# Fitting a nanobody to the charged surface of acylphosphatase

This site on acylphosphatase poses a mixed chemical problem. Acidic and basic side chains lie close together, interspersed with leucines and exposed backbone. A binder has to cover the greasy patches while compensating each polar group for the water it displaces.

The target sequence is: MTTNNNGQAEERRAKTVRVLIKGRIQGVFYRNWTVENARELGMNGWVRNRRDGSVEALFSGDTQLVDRMVEKCRCGPNGASVTGVQVHPSSETAGDGFQKKPTL

The starting nanobody is: QVQLVESGGGLVQAGGSLRLSCAASGFTVSDYIMAWFRRAPGKEREFVAAIIGEKGIPHYTDSVKGRFTISRDHAKNTVSLQMNSLRPEDTAVYYCARHKGKSFSRSASAIGYWGQGTRVTVSA

Computed backbone of the complex, before any changes:
């Protein structure tokens, strides 16, 4: 805690984003890779495949670590060919932990 | 039954080093997000370092990056903080901490268990 308004400073240090990832990504263990990396960065949220071939994720946690997770998604695991990453702020409440969700 | 016991504090001259250790009992340190916080005289507790996840990824507050190293030892069930190039502004009581949940936060409110603290005094 480095600020004199602990509640506000702490809230600004956390965020939640919804991310849509496009490319050749569903045949290369992208979701399992996402779960592993998100847990290593202390994220709450989820990841799922979409029927249109994209991957969707919710990342909730420390702002700096959320940004780092998004940057990792731009590369993905070996074999992924990521062509786009769209990031949108979200007010969705994440549960404790990070897991896969069913395909939508 | 959960206990965190810090050791290794003391008096050291600026530029010196100290290694803090946190002995944990009642749980396995690698199953949780473990952290160090510190409280300087007249200030609130502030985040210093955390070690996250199965791989033990470290995160630091900016003022200690490059000088402090957090680590853990599964066999000893300990978390350590190696503090190098110490400065007078590092003077504080240092606390070992375990997060409540699986999400990392720099906020003290994310902490479920605290140690009693070990005092570090860095003289000019």
């Amino acid at each position: 805690m480095t600020t004199n308004n602990n509640g506000q400073a702490e809230e600004r240090r956390a965020k939640t984003v919804r991310v849509l990832i496009k490319g050749r990504i569903q045949g290369v263990f992208y979701r399992n890779w996402t779960v592993e990396n998100a847990r290593e960065l202390g994220m709450n949220g989820w990841v799922r495949n979409r029927r249109d071939g994209s991957v969707e994720a919710l990342f909730s946690g420390d702002t700096q670590l959320v940004d780092r997770m998004v940057e990792k998604c731009r590369c993905g695991p070996n074999g992924a060919s990521v062509t786009g990453v769209q990031v949108h702020p979200s007010s969705e409440t994440a549960g404790d932990g990070f897991q896969k969700k069913p395909t939508l | 039954q959960v206990q965190l016991v810090e050791s290794g504090g003391g008096l050291v001259q600026a530029g010196g080093s100290l290694r803090l250790s946190c002995a944990a009992s009642g749980f396995t340190v690698s199953d949780y997000i473990m952290a160090w916080f510190r409280r300087a005289p007249g200030k609130e507790r502030e985040f210093v370092a955390a070690i996250i996840g199965e791989k033990g990824i470290p995160h630091y507050t900016d003022s200690v990056k490059g000088r402090f190293t957090i680590s853990r030892d599964h066999a000893k069930n300990t978390v350590s903080l190696q503090m190098n190039s110490l400065r007078p502004e590092d003077t504080a009581v240092y606390y070992c901490a375990r997060h409540k949940g699986k999400s990392f936060s720099r906020s003290a409110s994310a902490i479920g268990y605290w140690g009693q603290g070990t005092r570090v005094t860095v003289s000019a």

Numbering runs sequentially along each chain and follows no antibody scheme. The nanobody engages through two of its variable loops, CDR2 and CDR3. Each round makes one or more swaps in the current lead, the best nanobody so far. All the structures and changes in binding described here are computed predictions, and none has been measured.

## CDR3 and the target's exposed backbone

What happens with S107E, in CDR3, where the serine only grazes target E10? The swap is predicted to be advantageous, and the variant becomes the current lead. The glutamate finds no lasting partner, but the nanobody shifts: its I52 meets target L41, and its H59 hydrogen-bonds to target D62 and rests against target Q64. Binder K102 loses its backbone bond to target D96. The benefit may come from this repositioning.

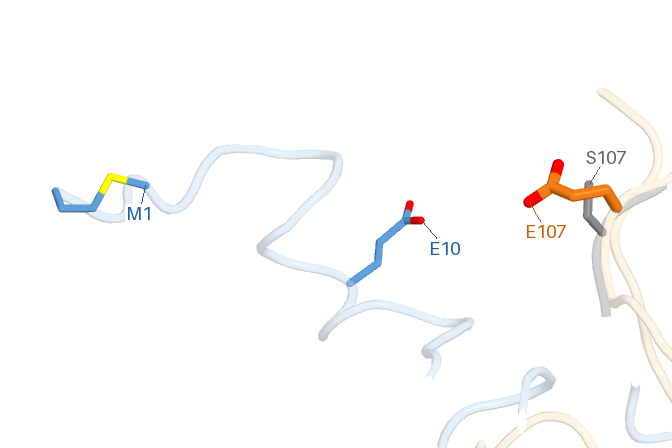
S107E near target M1 and E10, with the old side chain in gray, the new one in orange and target residues in blue. In every panel, a dashed line is a polar contact in that particular model; a bond that most other predictions lack is treated as absent in the text.

Can one ring replace another in F104H? Binder F104 lies against target D62 and L65, and its backbone bonds to that of target G42. The swap is predicted to be severely damaging, and no reliable binding arrangement emerges. Histidine is smaller and more polar, so it probably covers the leucine poorly.

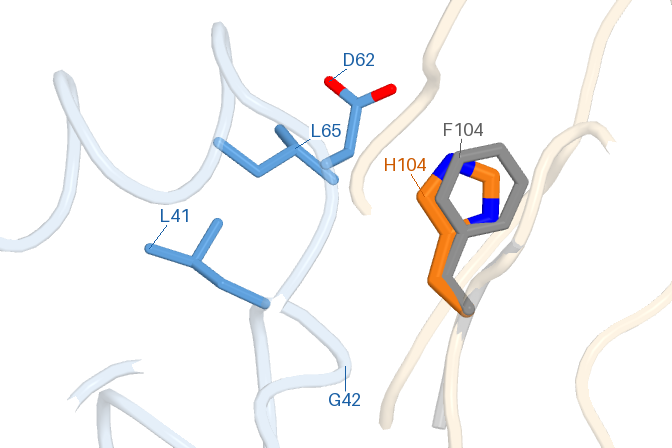
F104H, overlaid on the earlier pose, with target L41, G42, D62 and L65.

## Where the two loops meet helix and strand

How do E54K, H59Y and G101T fare together? In CDR2, E54 makes a backbone bond to target E40, bringing two negative charges close, while H59 contacts target D62, Q64 and L65. G101, in CDR3, has no regular partner. The combination is predicted to be strongly advantageous, and all three swaps carry forward.

K54 keeps the backbone bond, Y59 reproduces the histidine's contacts, and T101 brushes target D96. A bond from the binder's own D62 to target Q64 disappears. Relief of charge repulsion is a plausible explanation, though no swap is tested alone.

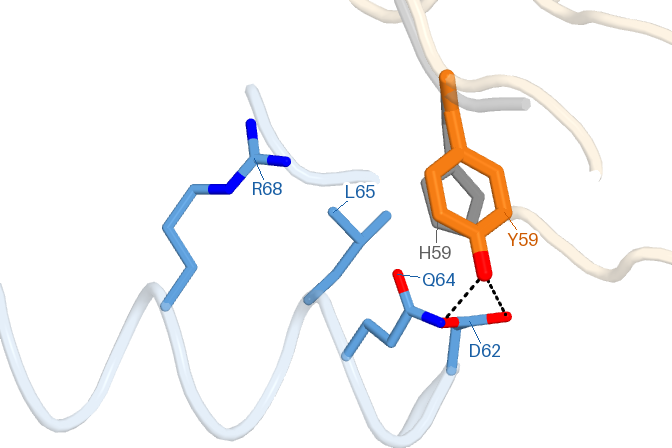
H59Y beside target D62, Q64, L65 and R68.

What about Y59K, K102N and S103T? Binder Y59 hydrogen-bonds to target D62 and covers target Q64 and L65. In CDR3, K102 skims target G42 and S103 bonds to target N44. The predicted effect is very damaging, leaving the nanobody's placement uncertain. Trading a flat ring for a flexible lysine could cost packing, but the other swaps may contribute.

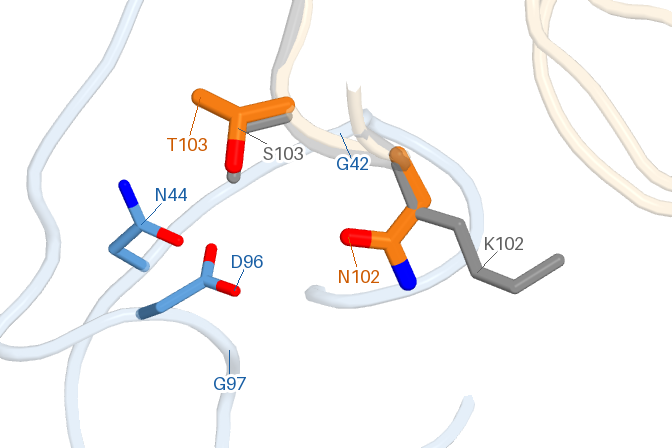
S103T and K102N, overlaid on the earlier pose, with target G42, N44, D96 and G97.

How does the interface respond to I52V, S103W and E107D? Binder I52 touches target L41, S103 bonds to target N44, and E107 by now forms a salt bridge with target R13. This set is also predicted to be highly damaging, with no convincing complex. Tryptophan may crowd the serine's space, while the two shortened side chains may fall short of their partners.

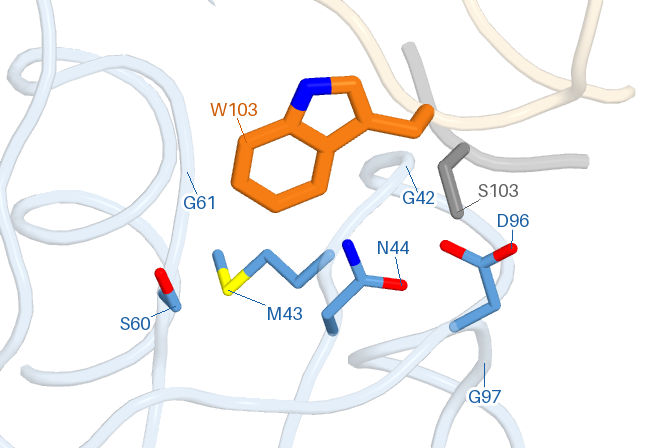
S103W among target G42, M43, N44, S60, G61, D96 and G97.

## The charged stretch of CDR3

What follows from pairing S103T with the charge reversal R106E? The serine bonds to target N44, while the arginine lies along target R13 and forms a salt bridge with target D62. The pair is predicted to be severely damaging. No dependable pose results, but a glutamate facing the target's aspartate would be expected to turn attraction into repulsion.

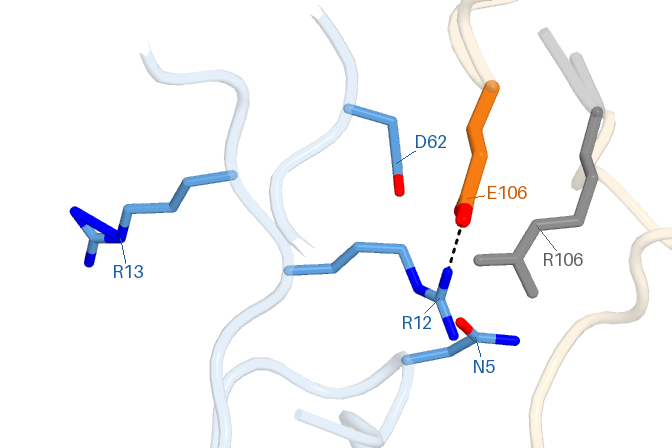
R106E with target N5, R12, R13 and D62.

Do uncharged side chains suit this loop, as in K102T and R106L? The lysine makes only glancing contact with target G42, whereas the arginine pairs with target D62. The prediction is again very damaging. T102 still skims target G42, but L106 hardly reaches target R12 and D62, making the lost salt bridge the likelier cause.

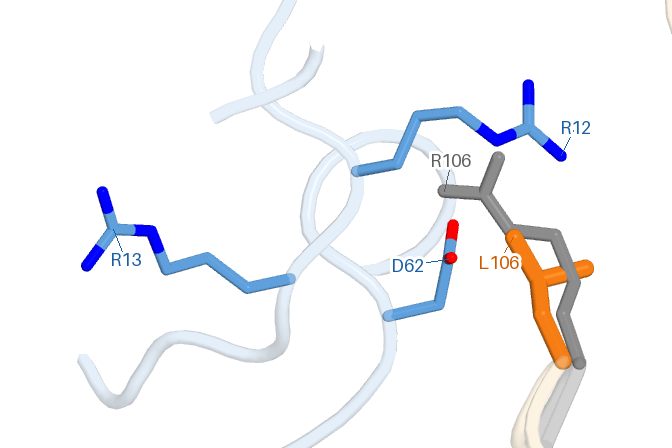
R106L near target R12, R13 and D62.

Where do S103T, E107R and G112A take the design? Binder S103 bonds to target N44, E107 pairs with target R13, and G112 makes no sustained contact. Together they are predicted to be damaging, though less severely. T103 retains the hydrogen bond and A112 stays clear of the target. R107 pairs with target E10, while binder D62 picks up target R13. These reasonable-looking contacts do not explain the decline.

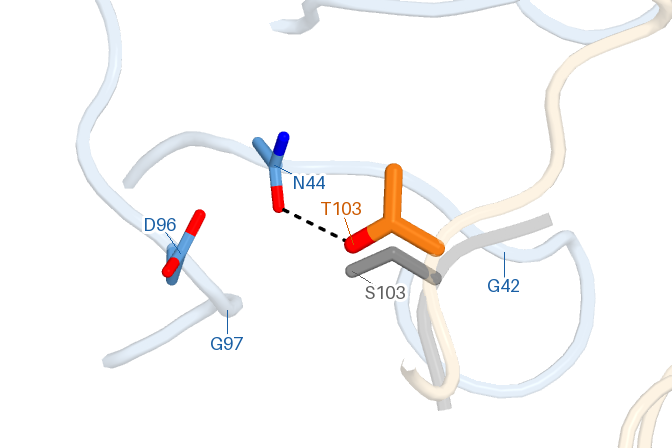
S103T beside target G42, N44, D96 and G97.

## Around target E40 and D62

Does G56N matter in CDR2, where the glycine lightly touches target E40? It is predicted to be tolerated, with essentially no change, so the current lead stays. N56 has no stable partner, and binder K55 stops resting against target E40. That bit of packing seems to count for little.

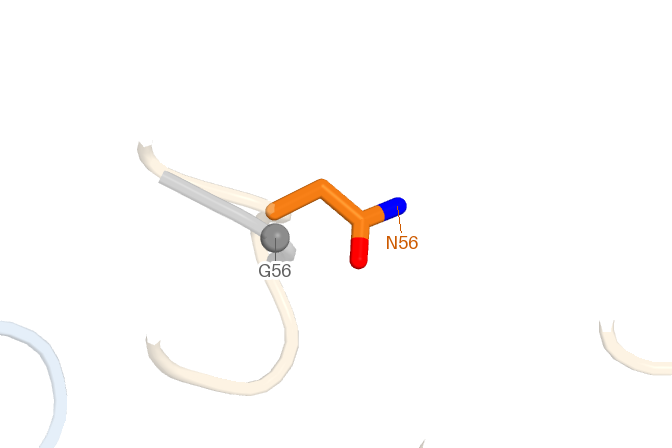
G56N, with no target residue close enough to draw.

What does R106G do on its own, removing the side chain that meets target R13 and D62? The swap is predicted to be heavily damaging. Glycine keeps neither contact, and binder E107 also loses its salt bridge to target R13. This suggests that the arginine both supplies a charge pair and helps position its neighbor.

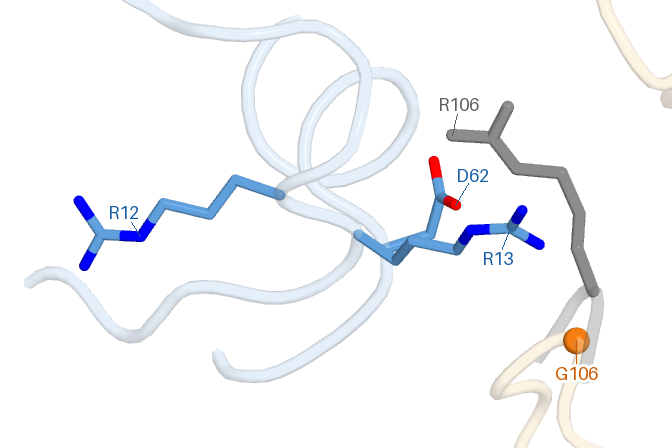
R106G with target R12, R13 and D62.

How do G53E and S103T behave as a pair? The CDR2 glycine just reaches target E40, and the serine bonds to target N44. The round is predicted to be very damaging and yields no trustworthy pose. Since T103 has already fitted into a modelled complex, suspicion leans toward E53, which adds bulk and negative charge beside an acid.

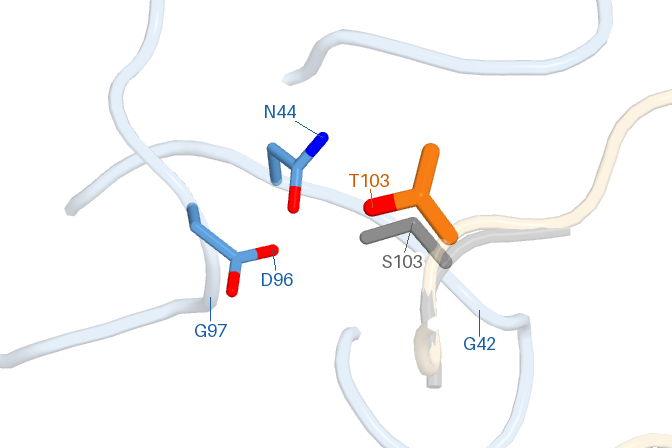
S103T, overlaid on the earlier pose, with target G42, N44, D96 and G97.

What if the rings are redistributed through I57F, F104L and R106H? In CDR2, I57 leans on target E40. Binder F104 contacts target G42, D62 and L65, and R106 meets target R13 and D62. The combination is predicted to be strongly damaging.

The nanobody shifts, bringing F57 against target L41 and R68. L104 keeps its backbone bond but loses target L65, and H106 offers hydrogen bonds in place of the salt bridge. Elsewhere, new backbone bonds form while some packing and the bond to target N44 vanish. The new contacts apparently cannot repay the losses.

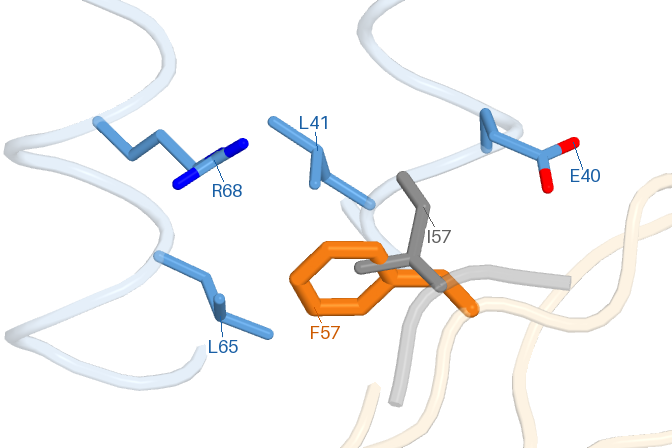
I57F among target E40, L41, L65 and R68.

Can the arginine move along the loop, with F104R and R106S? These replace the ring on target L65 and the salt bridge to target D62. The move is predicted to be severely damaging, and the complex has no well-defined arrangement. It probably puts charge against a nonpolar patch while removing it from a suitable partner.

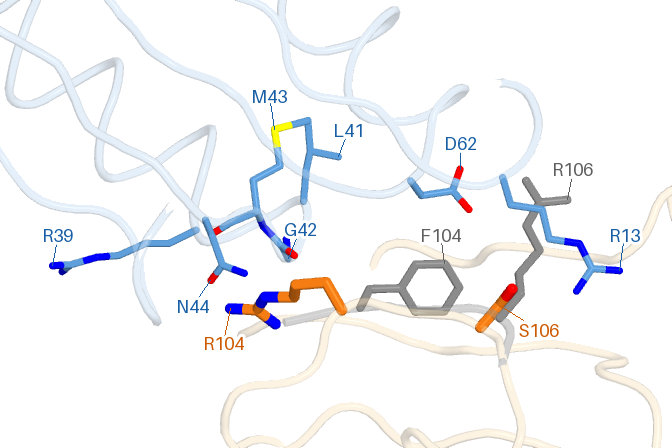
F104R and R106S, overlaid on the earlier pose, with target R13, R39, L41, G42, M43, N44 and D62.

## The edge near target E10 and R13

Would an aromatic ring serve in E107F, where the glutamate pairs with target R13? This swap is predicted to be damaging. F107 settles against target E10 and R13, but nonpolar contact seems a poorer match for this charged edge than an acid provides.

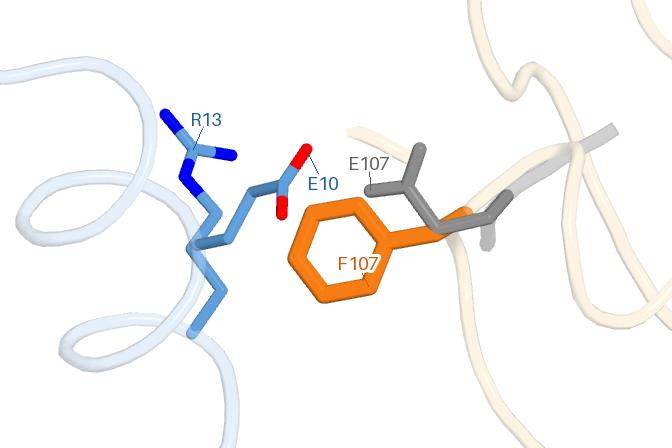
E107F beside target E10 and R13.

What comes of K55S, R106L and E107R? In CDR2, K55 lies against target E40 and bonds to it through the backbone, while R106 and E107 pair with target D62 and R13, respectively. The predicted result is highly damaging. In a shifted pose, S55 adds a hydrogen bond to target E40, L106 touches target R13, and R107 has no consistent partner. Losing both salt bridges probably outweighs the new bond.

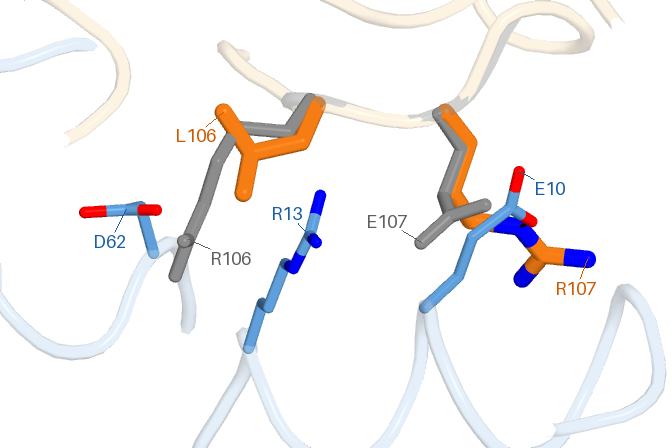
R106L and E107R with target E10, R13 and D62, the old binder overlaid on the new pose.

And K55A, R106L and A108L? The lysine contacts target E40, the arginine pairs with target D62, and the alanine has no lasting contact. This trio, too, is predicted to be very damaging. A55 preserves the backbone bond, L108 remains unengaged, and L106 rests on target R13 without a salt bridge. That missing charge pair is the likely common thread among the leucine variants at this position.

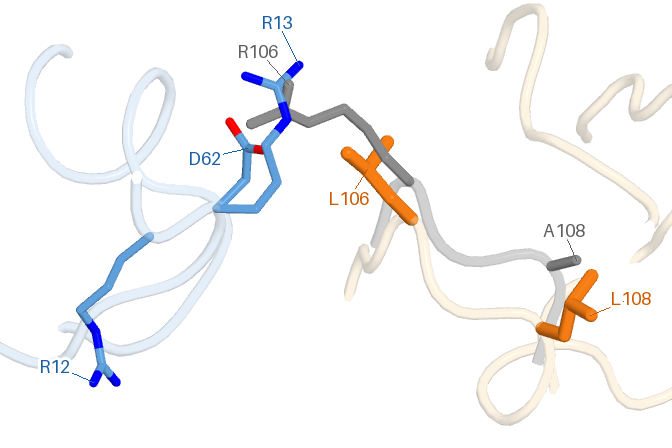
R106L and A108L near target R12, R13 and D62.

## Both loops along the helices and nearby turns

Is there room for G53T, where the glycine sits at the fringe of target E40? Even alone, the swap is predicted to be severely damaging, and no credible pose is found. Threonine is uncharged, so the likely trouble is limited space or a backbone shape that needs glycine.

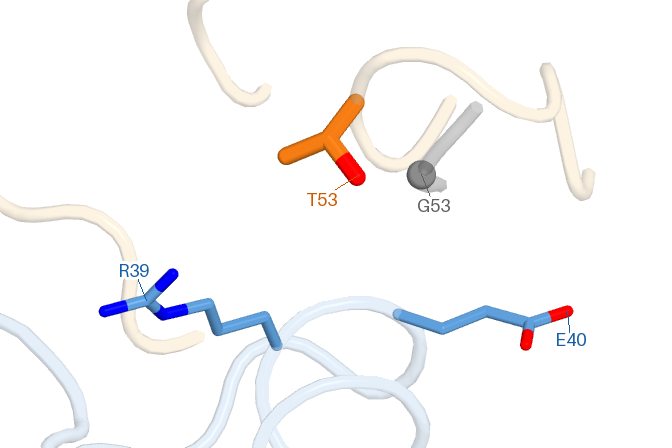
G53T beside target R39 and E40.

How do G53L, Y59K and F104V work together? The glycine borders target E40, while both rings contact target D62 and L65. The set is predicted to be strongly damaging, with the binding geometry unresolved. Crowding at position 53 and the loss of either ring could each contribute.

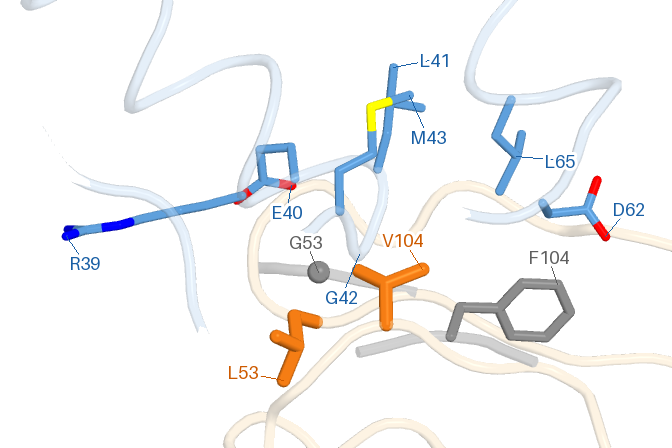
F104V and G53L, overlaid on the earlier pose, with target R39, E40, L41, G42, M43, D62 and L65.

What about Y59H with S103G? The tyrosine contacts target D62, Q64 and L65, and the serine hydrogen-bonds to target N44. The pair is predicted to be advantageous, and both swaps join the current lead.

H59 keeps the tyrosine's contacts. G103 gives up target N44, but its backbone and that of binder K102 now bond to target D96. The binder's framework residues D62 and K65 bond to target Q64, while its I52 leaves target L41. Glycine may let CDR3 settle more favorably, although the two swaps cannot be separated.

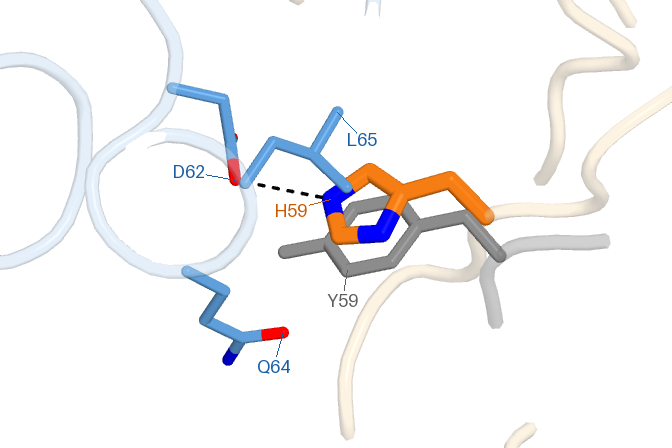
Y59H beside target D62, Q64 and L65.

## The whole interface

That variant is the best overall, with predicted binding far better than the start. It carries E54K, G101T, S103G and S107E, and position 59 is back to histidine.

Its sequence is: QVQLVESGGGLVQAGGSLRLSCAASGFTVSDYIMAWFRRAPGKEREFVAAIIGKKGIPHYTDSVKGRFTISRDHAKNTVSLQMNSLRPEDTAVYYCARHKTKGFSREASAIGYWGQGTRVTVSA

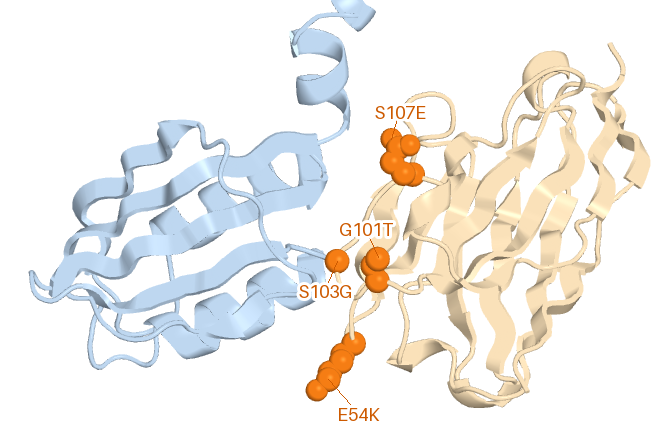
The final complex, with the target in pale blue, the binder in pale orange and side chains that differ from the start as orange spheres.

The predictions favor a binder anchored by two CDR3 residues: a phenylalanine at 104, covering target L65 while its backbone bonds to target G42, and an arginine at 106, pairing with target D62. In CDR2, they favor a hydrogen-bonding ring at 59, either histidine or tyrosine, and a glycine at 53.

Backbone bonds support these anchors, running from binder positions 54 and 55 to target E40 and from 102 and 103 to target D96. Lysine at 54 and glycine at 103 appear suitable, though both arrive alongside other swaps. Glutamate is preferred at 107, even though its salt bridge to target R13 appears in only some of the modelled complexes.

The predictions argue against adding a side chain at 53, putting a smaller or more polar residue at 104, or giving up the arginine at 106. More tentatively, they discourage an acid next to target E40, lysine at 59 and extra bulk at 103.